Biochemist: A phenylalanine sits on a helix at this site, with leucines close by. The target is a bacterial pyridoxamine 5'-phosphate oxidase N-terminal domain-containing protein, and the design is a 93-residue minibinder.

Target sequence: MDENIGQKIRALVREQFTCVLATASENRPHCSLMAYATNSSCDEIYLMTLTESRKYKNMCENPAVSLLIDTRRDRLKSDYAGTMALTVSGRFDKIIDDAEKERIRKELSRKHPGLKDFFLNPKLEPVKIIIESYLLLEGPVRAHYKTISEL

Starting binder: GDDDDGEEAAFSLVASAANKLRRRAEYVLEHDPNDPEKLRKVLKAIAPVYDQLQILLDFAIEMGNPARVARHRAYLAPLDRAWDRLLEAYRSN

This is the structural model for those sequences.
Amino acid sequence: MDENIGQKIRALVREQFTCVLATASENRPHCSLMAYATNSSCDEIYLMTLTESRKYKNMCENPAVSLLIDTRRDRLKSDYAGTMALTVSGRFDKIIDDAEKERIRKELSRKHPGLKDFFLNPKLEPVKIIIESYLLLEGPVRAHYKTISEL
Amino acid sequence: GDDDDGEEAAFSLVASAANKLRRRAEYVLEHDPNDPEKLRKVLKAIAPVYDQLQILLDFAIEMGNPARVARHRAYLAPLDRAWDRLLEAYRSN
């Protein structure tokens, strides 16, 4: 498989700041705009969520999630050929360890310094998404599917 | 309430940045509208601040706080207009 595609996926995940998180329960989907961070190997996504939110309740009931990360805001020209969209398939993995929760909060705060104090809100809970696969769309027609083991 | 202190601190910081970037955008559009490097620098600086405001707006909506929703929108709208003007000027070069 083309190593260039894996490098593009990792670069995109590291360079973007927000995603659309899709969750579902009882076949009812829900989408949310979320600030995110990732780990060095780009196989986990970190979020901070309101524990009394629909998205958090959905993830507790059904850990299957999808995320959309794209480059639409990075476009400085009217040329769709250079746009990229990344669909991330993964699962919610509830964090038990308080030290891990604090590491994730720090990663999110480092990537989003303007939201540092917001991430300290006690109603918010760190969320870890274990990535299973990526689907990269380059421009209007090129699509590349990668499982996490292929990256 | 007291639970909101971190949200208010984040909003204060991000809103201040948004206002500074809006004024910087207005300055560049007035004085350097044909300088693509200066336009690009402001566009790149606005992007993360706009995203942070949008995250705080979405949270205010989820918490059901209409006063904060209105406040956040009042900061987003002028920044969005500044973005559009910068982008138009950039594309004209």
């Amino acid at each position: 498989m083309d190593e260039n595609i894996g490098q593009k996926i990792r670069a995109l995940v590291r360079e973007q700041f927000t995603c659309v998180l899709a969750t579902a329960s009882e076949n009812r989907p829900h989408c949310s705009l979320m600030a995110y961070a990732t780990n060095s190997s780009c196989d986990e996504i970190y979020l901070m969520t309101l524990t009394e939110s629909r998205k958090y309740k959905n993830m507790c009931e059904n850990p299957a999630v999808s995320l959309l990360i794209d480059t639409r805001r990075d476009r400085l020209k009217s040329d769709y050929a250079g746009t990229m969209a990344l669909t991330v398939s993964g699962r919610f993995d509830k964090i038990i360890d308080d030290a891990e929760k604090e590491r994730i909060r720090k990663e999110l705060s480092r990537k989003h310094p303007g939201l540092k104090d917001f991430f300290l809100n006690p109603k918010l809970e760190p969320v870890k998404i274990i990535i299973e696969s990526y689907l990269l769309l380059e421009g209007p027609v090129r699509a590349h599917y990668k499982t996490i083991s292929e990256l | 309430g007291d639970d909101d202190d971190g949200e208010e601190a984040a909003f204060s910081l991000v809103a201040s940045a948004a206002n500074k970037l809006r004024r910087r955008a207005e300055y560049v559009l007035e004085h350097d509208p044909n300088d693509p490097e200066k336009l690009r620098k402001v566009l790149k600086a606005i992007a993360p601040v706009y995203d942070q405001l949008q995250i705080l707006l979405d949270f205010a909506i989820e918490m059901g706080n209409p006063a904060r929703v209105a406040r956040h929108r009042a900061y987003l709208a002028p920044l969005d207009r500044a973005w559009d003007r910068l982008l138009e000027a950039y594309r004209s070069n």

How do they meet?

Structural biologist: That phenylalanine is the target's Phe118, and the binder's first two helices both rest against it. Helix 2 also crosses the target's strands at Leu33 and Leu50, while helix 3 reaches its loop residue Leu76. Every structure here is computed, and every verdict on binding is a prediction from a modeled interface, not a measurement.

Biochemist: Each round is compared with the parent, the best design so far. What does A10I+M63S do?

Structural biologist: It is expected to be a weaker binder. In helix 1, Ile10 keeps alanine's contact with the target's Phe118 and adds Asp117, but the binder's Ala9 and Val14 lose their contacts. In helix 2, Ser63 only grazes the target's Leu50, which methionine packs against. Crowding at one position or lost nonpolar surface at the other could be responsible.

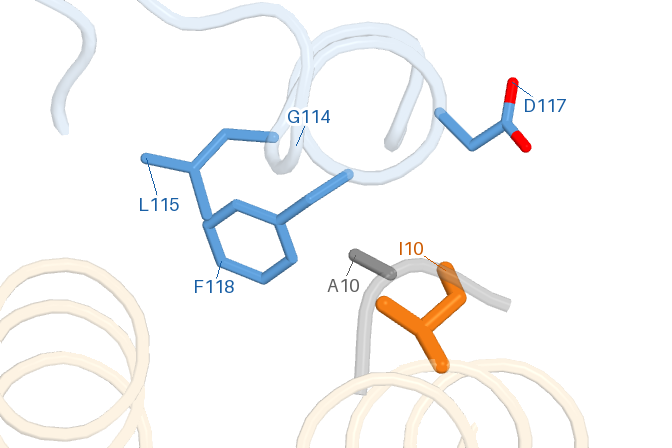
A10I beside the target's Asp117 and Phe118, with the old side chain gray, the new one orange and target residues blue. Each close-up shows one of several predicted models, with close polar atoms joined by dashes; the text goes by what most predictions agree on, which may be fewer bonds.

Biochemist: And R40N+I55L+D58M, all in helix 2?

Structural biologist: Expect a weaker binder. Asn40 largely gives up arginine's contact with the target's Leu76. Leu55 still lies on the target's Leu33, Met34 and Ala35, but misses Leu115, which isoleucine reaches. Met58 finds no lasting partner, so the set loses packing without replacing it.

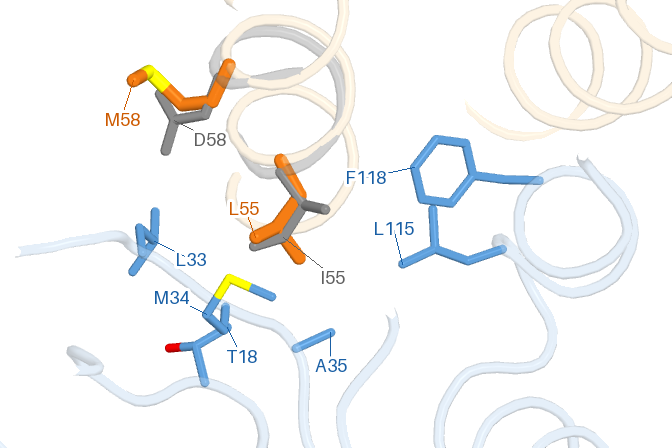
I55L and D58M with the target's Leu33, Met34, Ala35 and Leu115.

Biochemist: What about Y50F+L56F?

Structural biologist: That variant is expected to be a weaker binder, and it has no reliable placement on the target. In the parent, Tyr50 leans on the target's Arg73, and Leu56 fits against its Leu115 and Phe118. A ring may be too bulky at 56, but without a trustworthy structure that is a guess.

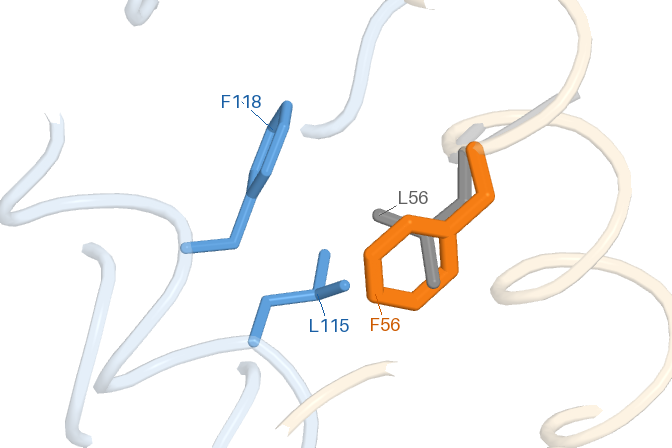
L56F next to the target's Leu115 and Phe118.

Biochemist: How does P48R fare?

Structural biologist: It is expected to be a stronger binder and becomes the parent. Proline makes no consistent contact, whereas Arg48 lies against the target's Phe17 and hydrogen bonds to the backbone of its Lys111. Arginine's long chain and polar tip suit both jobs, and removing a proline may also steady helix 2.

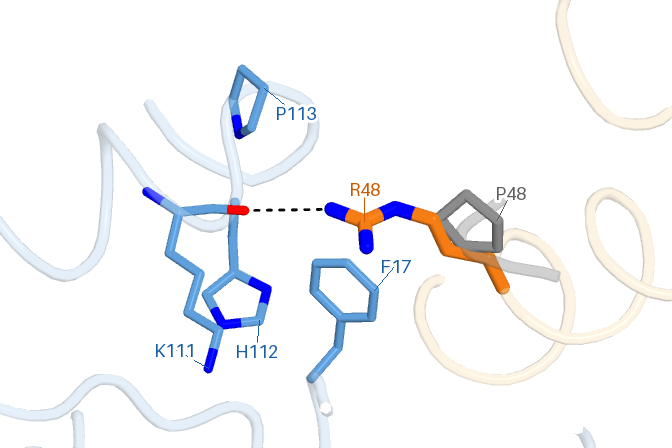
P48R with the target's Phe17 and Lys111.

Biochemist: What comes of G6L+A9K in helix 1?

Structural biologist: A stronger binder is expected, so both mutations carry forward. Gly6 hardly meets the target, but Leu6 packs against its Leu120. Lys9 keeps alanine's contact with the target's Asp117 and adds a salt bridge. Each suits its partner chemically, though their contributions can't be separated.

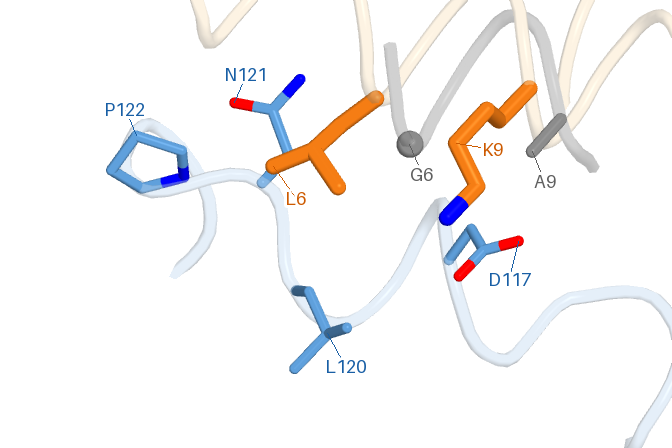
G6L and A9K with the target's Asp117 and Leu120.

Biochemist: And K9A+E62Q?

Structural biologist: This one is expected to be a weaker binder. Ala9 still touches the target's Asp117, and Gln62, in helix 2, still touches its Leu50. However, the salt bridges from Lys9 to Asp117 and from Glu62 to the target's Lys55 are gone. Since the packing survives, the missing charges are the likely cost.

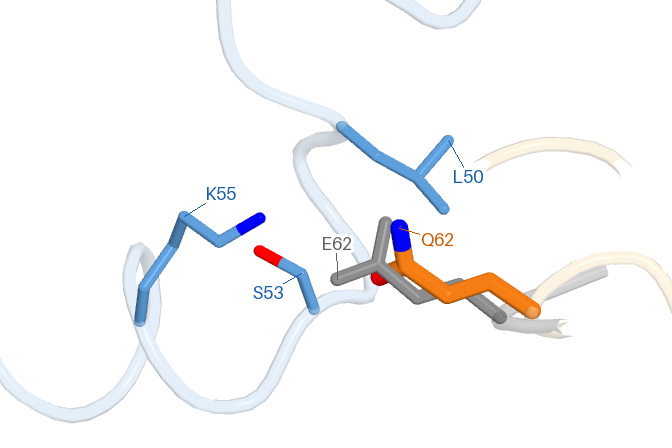
E62Q near the target's Leu50 and Lys55.

Biochemist: What happens with D51L alone?

Structural biologist: It is expected to be a much weaker binder. Asp51, midway along helix 2, touches the target's Thr18 and forms a salt bridge with its Arg73. Leucine keeps only the Thr18 contact, and the binder's Lys9 loses its salt bridge too. I infer that Arg73 needs a negative partner, which a similarly sized hydrocarbon cannot supply.

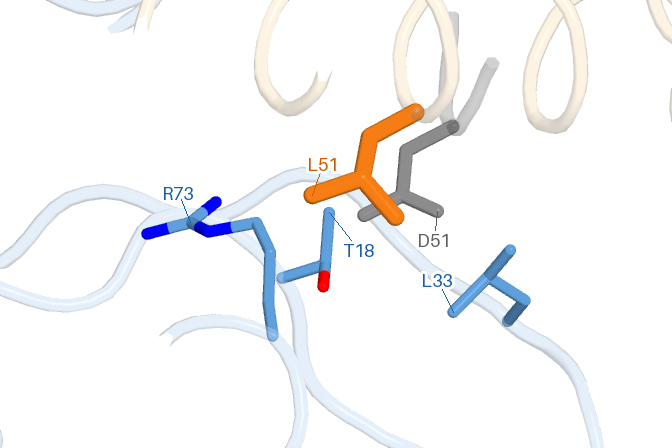
D51L with the target's Thr18, Leu33 and Arg73.

Biochemist: How about V14Q+L56W+F59K?

Structural biologist: A far weaker binder is expected, with no dependable pose. In the parent, Val14 only brushes the target, but Leu56 and Phe59 together cover its Leu50, Leu115, Phe118 and Leu124. Lysine would bring a charge into that greasy patch, and tryptophan much more bulk. Either could plausibly disrupt it.

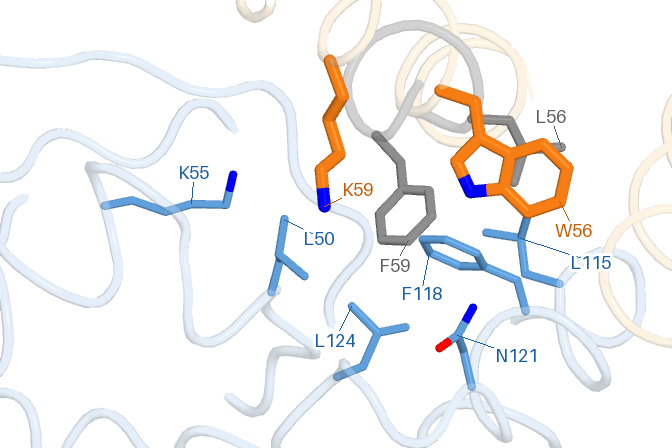
F59K and L56W, overlaid on the parent's pose, with the target's Leu50, Leu115, Phe118 and Leu124.

Biochemist: What does R48K+D58E+M63N give?

Structural biologist: It gives what is expected to be a weaker binder. Glu58 gains a salt bridge to the target's Lys55, and Asn63 hydrogen bonds to its Lys123. But Lys48 scarcely reaches the target's Phe17, and neither Asn63 nor the binder's Glu62 packs against Leu50 any longer. The new polar bonds apparently don't repay the lost packing.

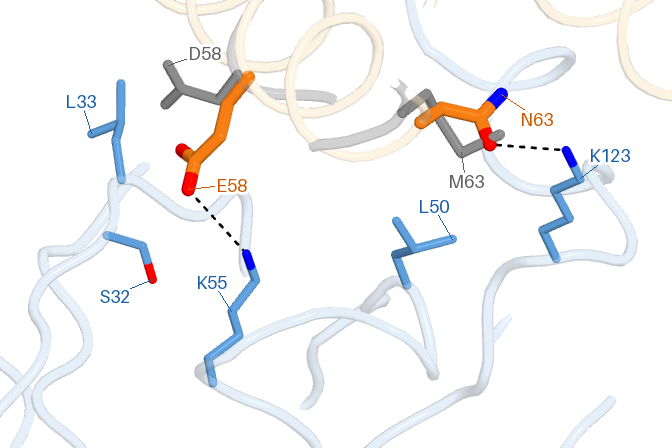
M63N and D58E with the target's Leu50, Lys55 and Lys123.

Biochemist: And Y90F, in helix 3?

Structural biologist: Predicted binding is about the same, and the parent stays. Tyrosine touches the target's Leu76 and Lys77, while phenylalanine keeps just Leu76. The hydroxyl and the Lys77 contact seem to add little.

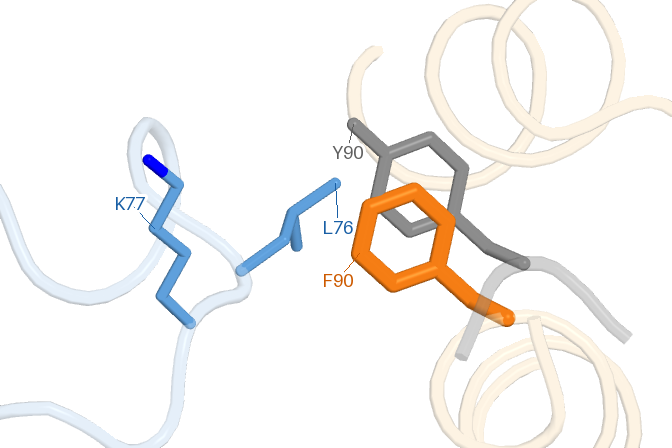
Y90F beside the target's Leu76 and Lys77.

Biochemist: What is the effect of A47H+E62Q?

Structural biologist: The pair is expected to make a weaker binder. In helix 2, His47 packs against the target's Arg73, which alanine only skims, while Gln62 again forfeits the salt bridge to its Lys55. That repeated loss makes Glu62's charge a suspect, although E62Q has company both times.

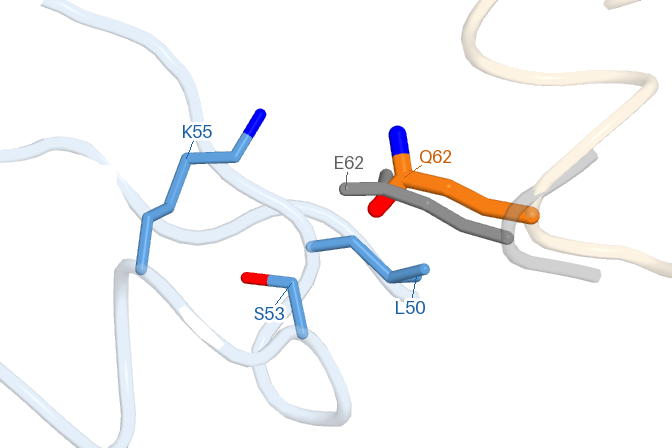
E62Q with the target's Leu50, Ser53 and Lys55.

Biochemist: What about E62D by itself?

Structural biologist: It too is expected to be a weaker binder. Aspartate keeps the salt bridge to the target's Lys55 but, being one carbon shorter, stops packing against its Leu50. Glutamine keeps the packing and loses the bridge, so glutamate probably suits this spot by supplying both.

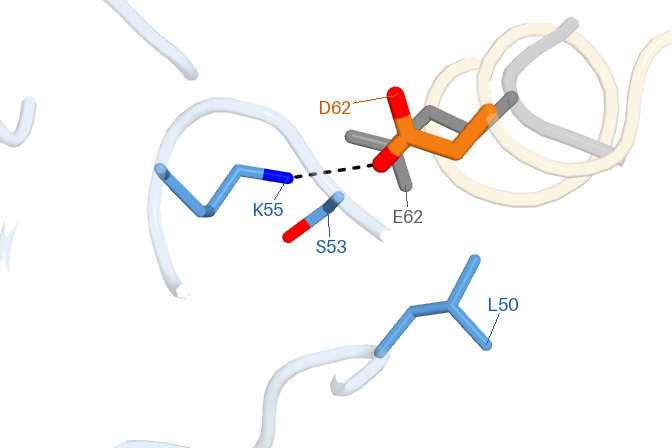
E62D alongside the target's Leu50 and Lys55.

Biochemist: How does D3E+R48H+D51M turn out?

Structural biologist: We should expect a weaker binder. At the start of helix 1, Glu3 lies along the target's Asn121, Pro122 and Lys123, without aspartate's salt bridge to Lys123. His48 retains the contact with the target's Phe17. Met51, like leucine, touches its Thr18 but abandons Arg73, and the Lys9 salt bridge again disappears. Given D51L, I suspect position 51 most.

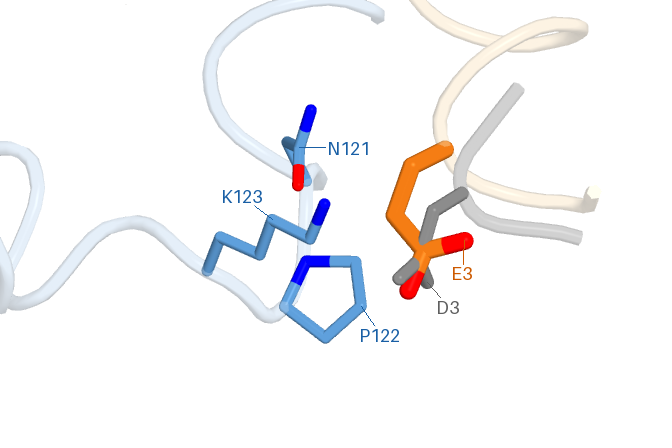
D3E with the target's Asn121, Pro122 and Lys123.

Biochemist: And D3A+Q52Y+R91L?

Structural biologist: This is expected to be a stronger binder and takes over as the parent. Ala3 gives up the salt bridge but nestles against the target's Pro122 and Lys123, with a backbone hydrogen bond to Asn121. In helix 2, Tyr52 keeps glutamine's contact with the target's Leu115 and adds packing and a hydrogen bond with His112, a natural pairing for a ring bearing a hydroxyl. Position 91, in helix 3, stays marginal with either side chain. Elsewhere, the binder's Ala47 gains a backbone hydrogen bond to the target's Arg73. No one mutation can take the credit.

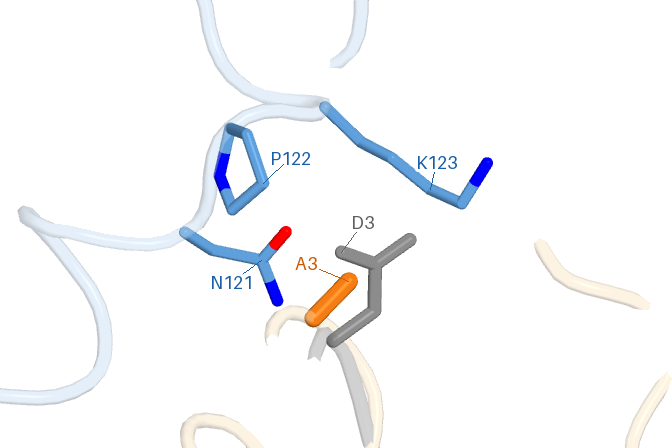
D3A against the target's Asn121, Pro122 and Lys123.

Biochemist: What does A10S+L91R do?

Structural biologist: The expectation is a weaker binder. Ser10 hydrogen bonds to the backbone of the target's Phe118 but loses alanine's contact with Asp117. The binder also loses the Ala3 hydrogen bond, the Lys9 salt bridge and Ile55's contact with Phe118. Arg91 remains at the fringe, so serine may be unseating helix 1, though that isn't isolated.

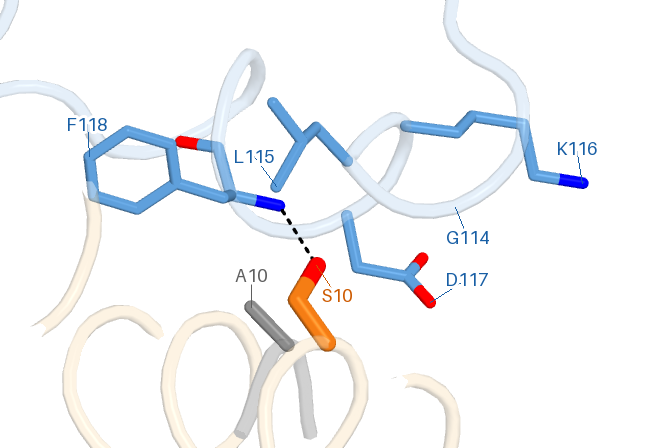
A10S with the target's Asp117 and Phe118.

Biochemist: And F59Y+R68A+L91R?

Structural biologist: That is expected to be a much weaker binder. Tyr59 keeps phenylalanine's contacts with the target's Leu50, Phe118 and Leu124, and even hydrogen bonds to the backbone of its Met48. Ala68 and Arg91, in helix 3, have no stable contact with the target. The backbone hydrogen bonds of the binder's Ala3 and Ala47 vanish, as does Ile55's contact with Phe118. Accommodating the hydroxyl may shift the binder, but the contacts don't fully explain so large a drop.

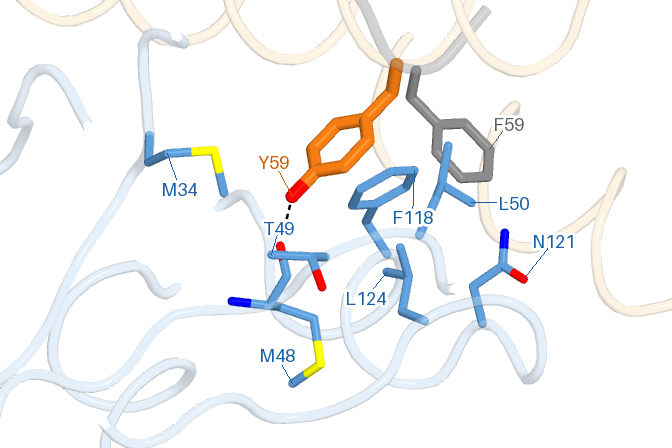
F59Y among the target's Met48, Leu50, Phe118 and Leu124.

Biochemist: Which design is best overall?

Structural biologist: The one carrying D3A+G6L+A9K+P48R+Q52Y+R91L. It is expected to be a far stronger binder than the starting design, and its interface is predicted with confidence.

Final binder: GDADDLEEKAFSLVASAANKLRRRAEYVLEHDPNDPEKLRKVLKAIARVYDYLQILLDFAIEMGNPARVARHRAYLAPLDRAWDRLLEAYLSN

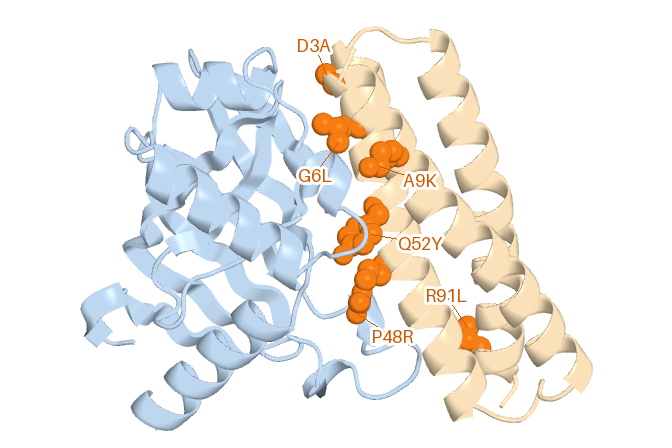
The final complex, with the target pale blue, the binder pale orange and side chains that differ from the start as orange spheres.

Biochemist: So what does this target want from a binder?

Structural biologist: The predictions favor a nonpolar center on helix 2, with Ile55, Leu56, Phe59 and Met63 covering the target's Leu33, Leu50, Leu115, Phe118 and Leu124. Around it they favor two acids: Asp51 for the target's Arg73, and Glu62, long enough to reach both its Lys55 and Leu50. They also favor Arg48 against the target's Phe17. These three positions have the clearest evidence, since each is also changed alone.

From combined mutations, the predictions lean toward Tyr52 beside the target's His112, Leu6 on its Leu120, Lys9 opposite its Asp117, and alanines at binder positions 3 and 10. Either tyrosine or phenylalanine serves at 90. They argue against a nonpolar residue at 51, a shorter or neutral one at 62 and, more tentatively, large rings at 56 or polar groups at 59 and 63. An extra hydrogen bond or salt bridge is no assurance of better predicted binding when existing contacts are lost along the way.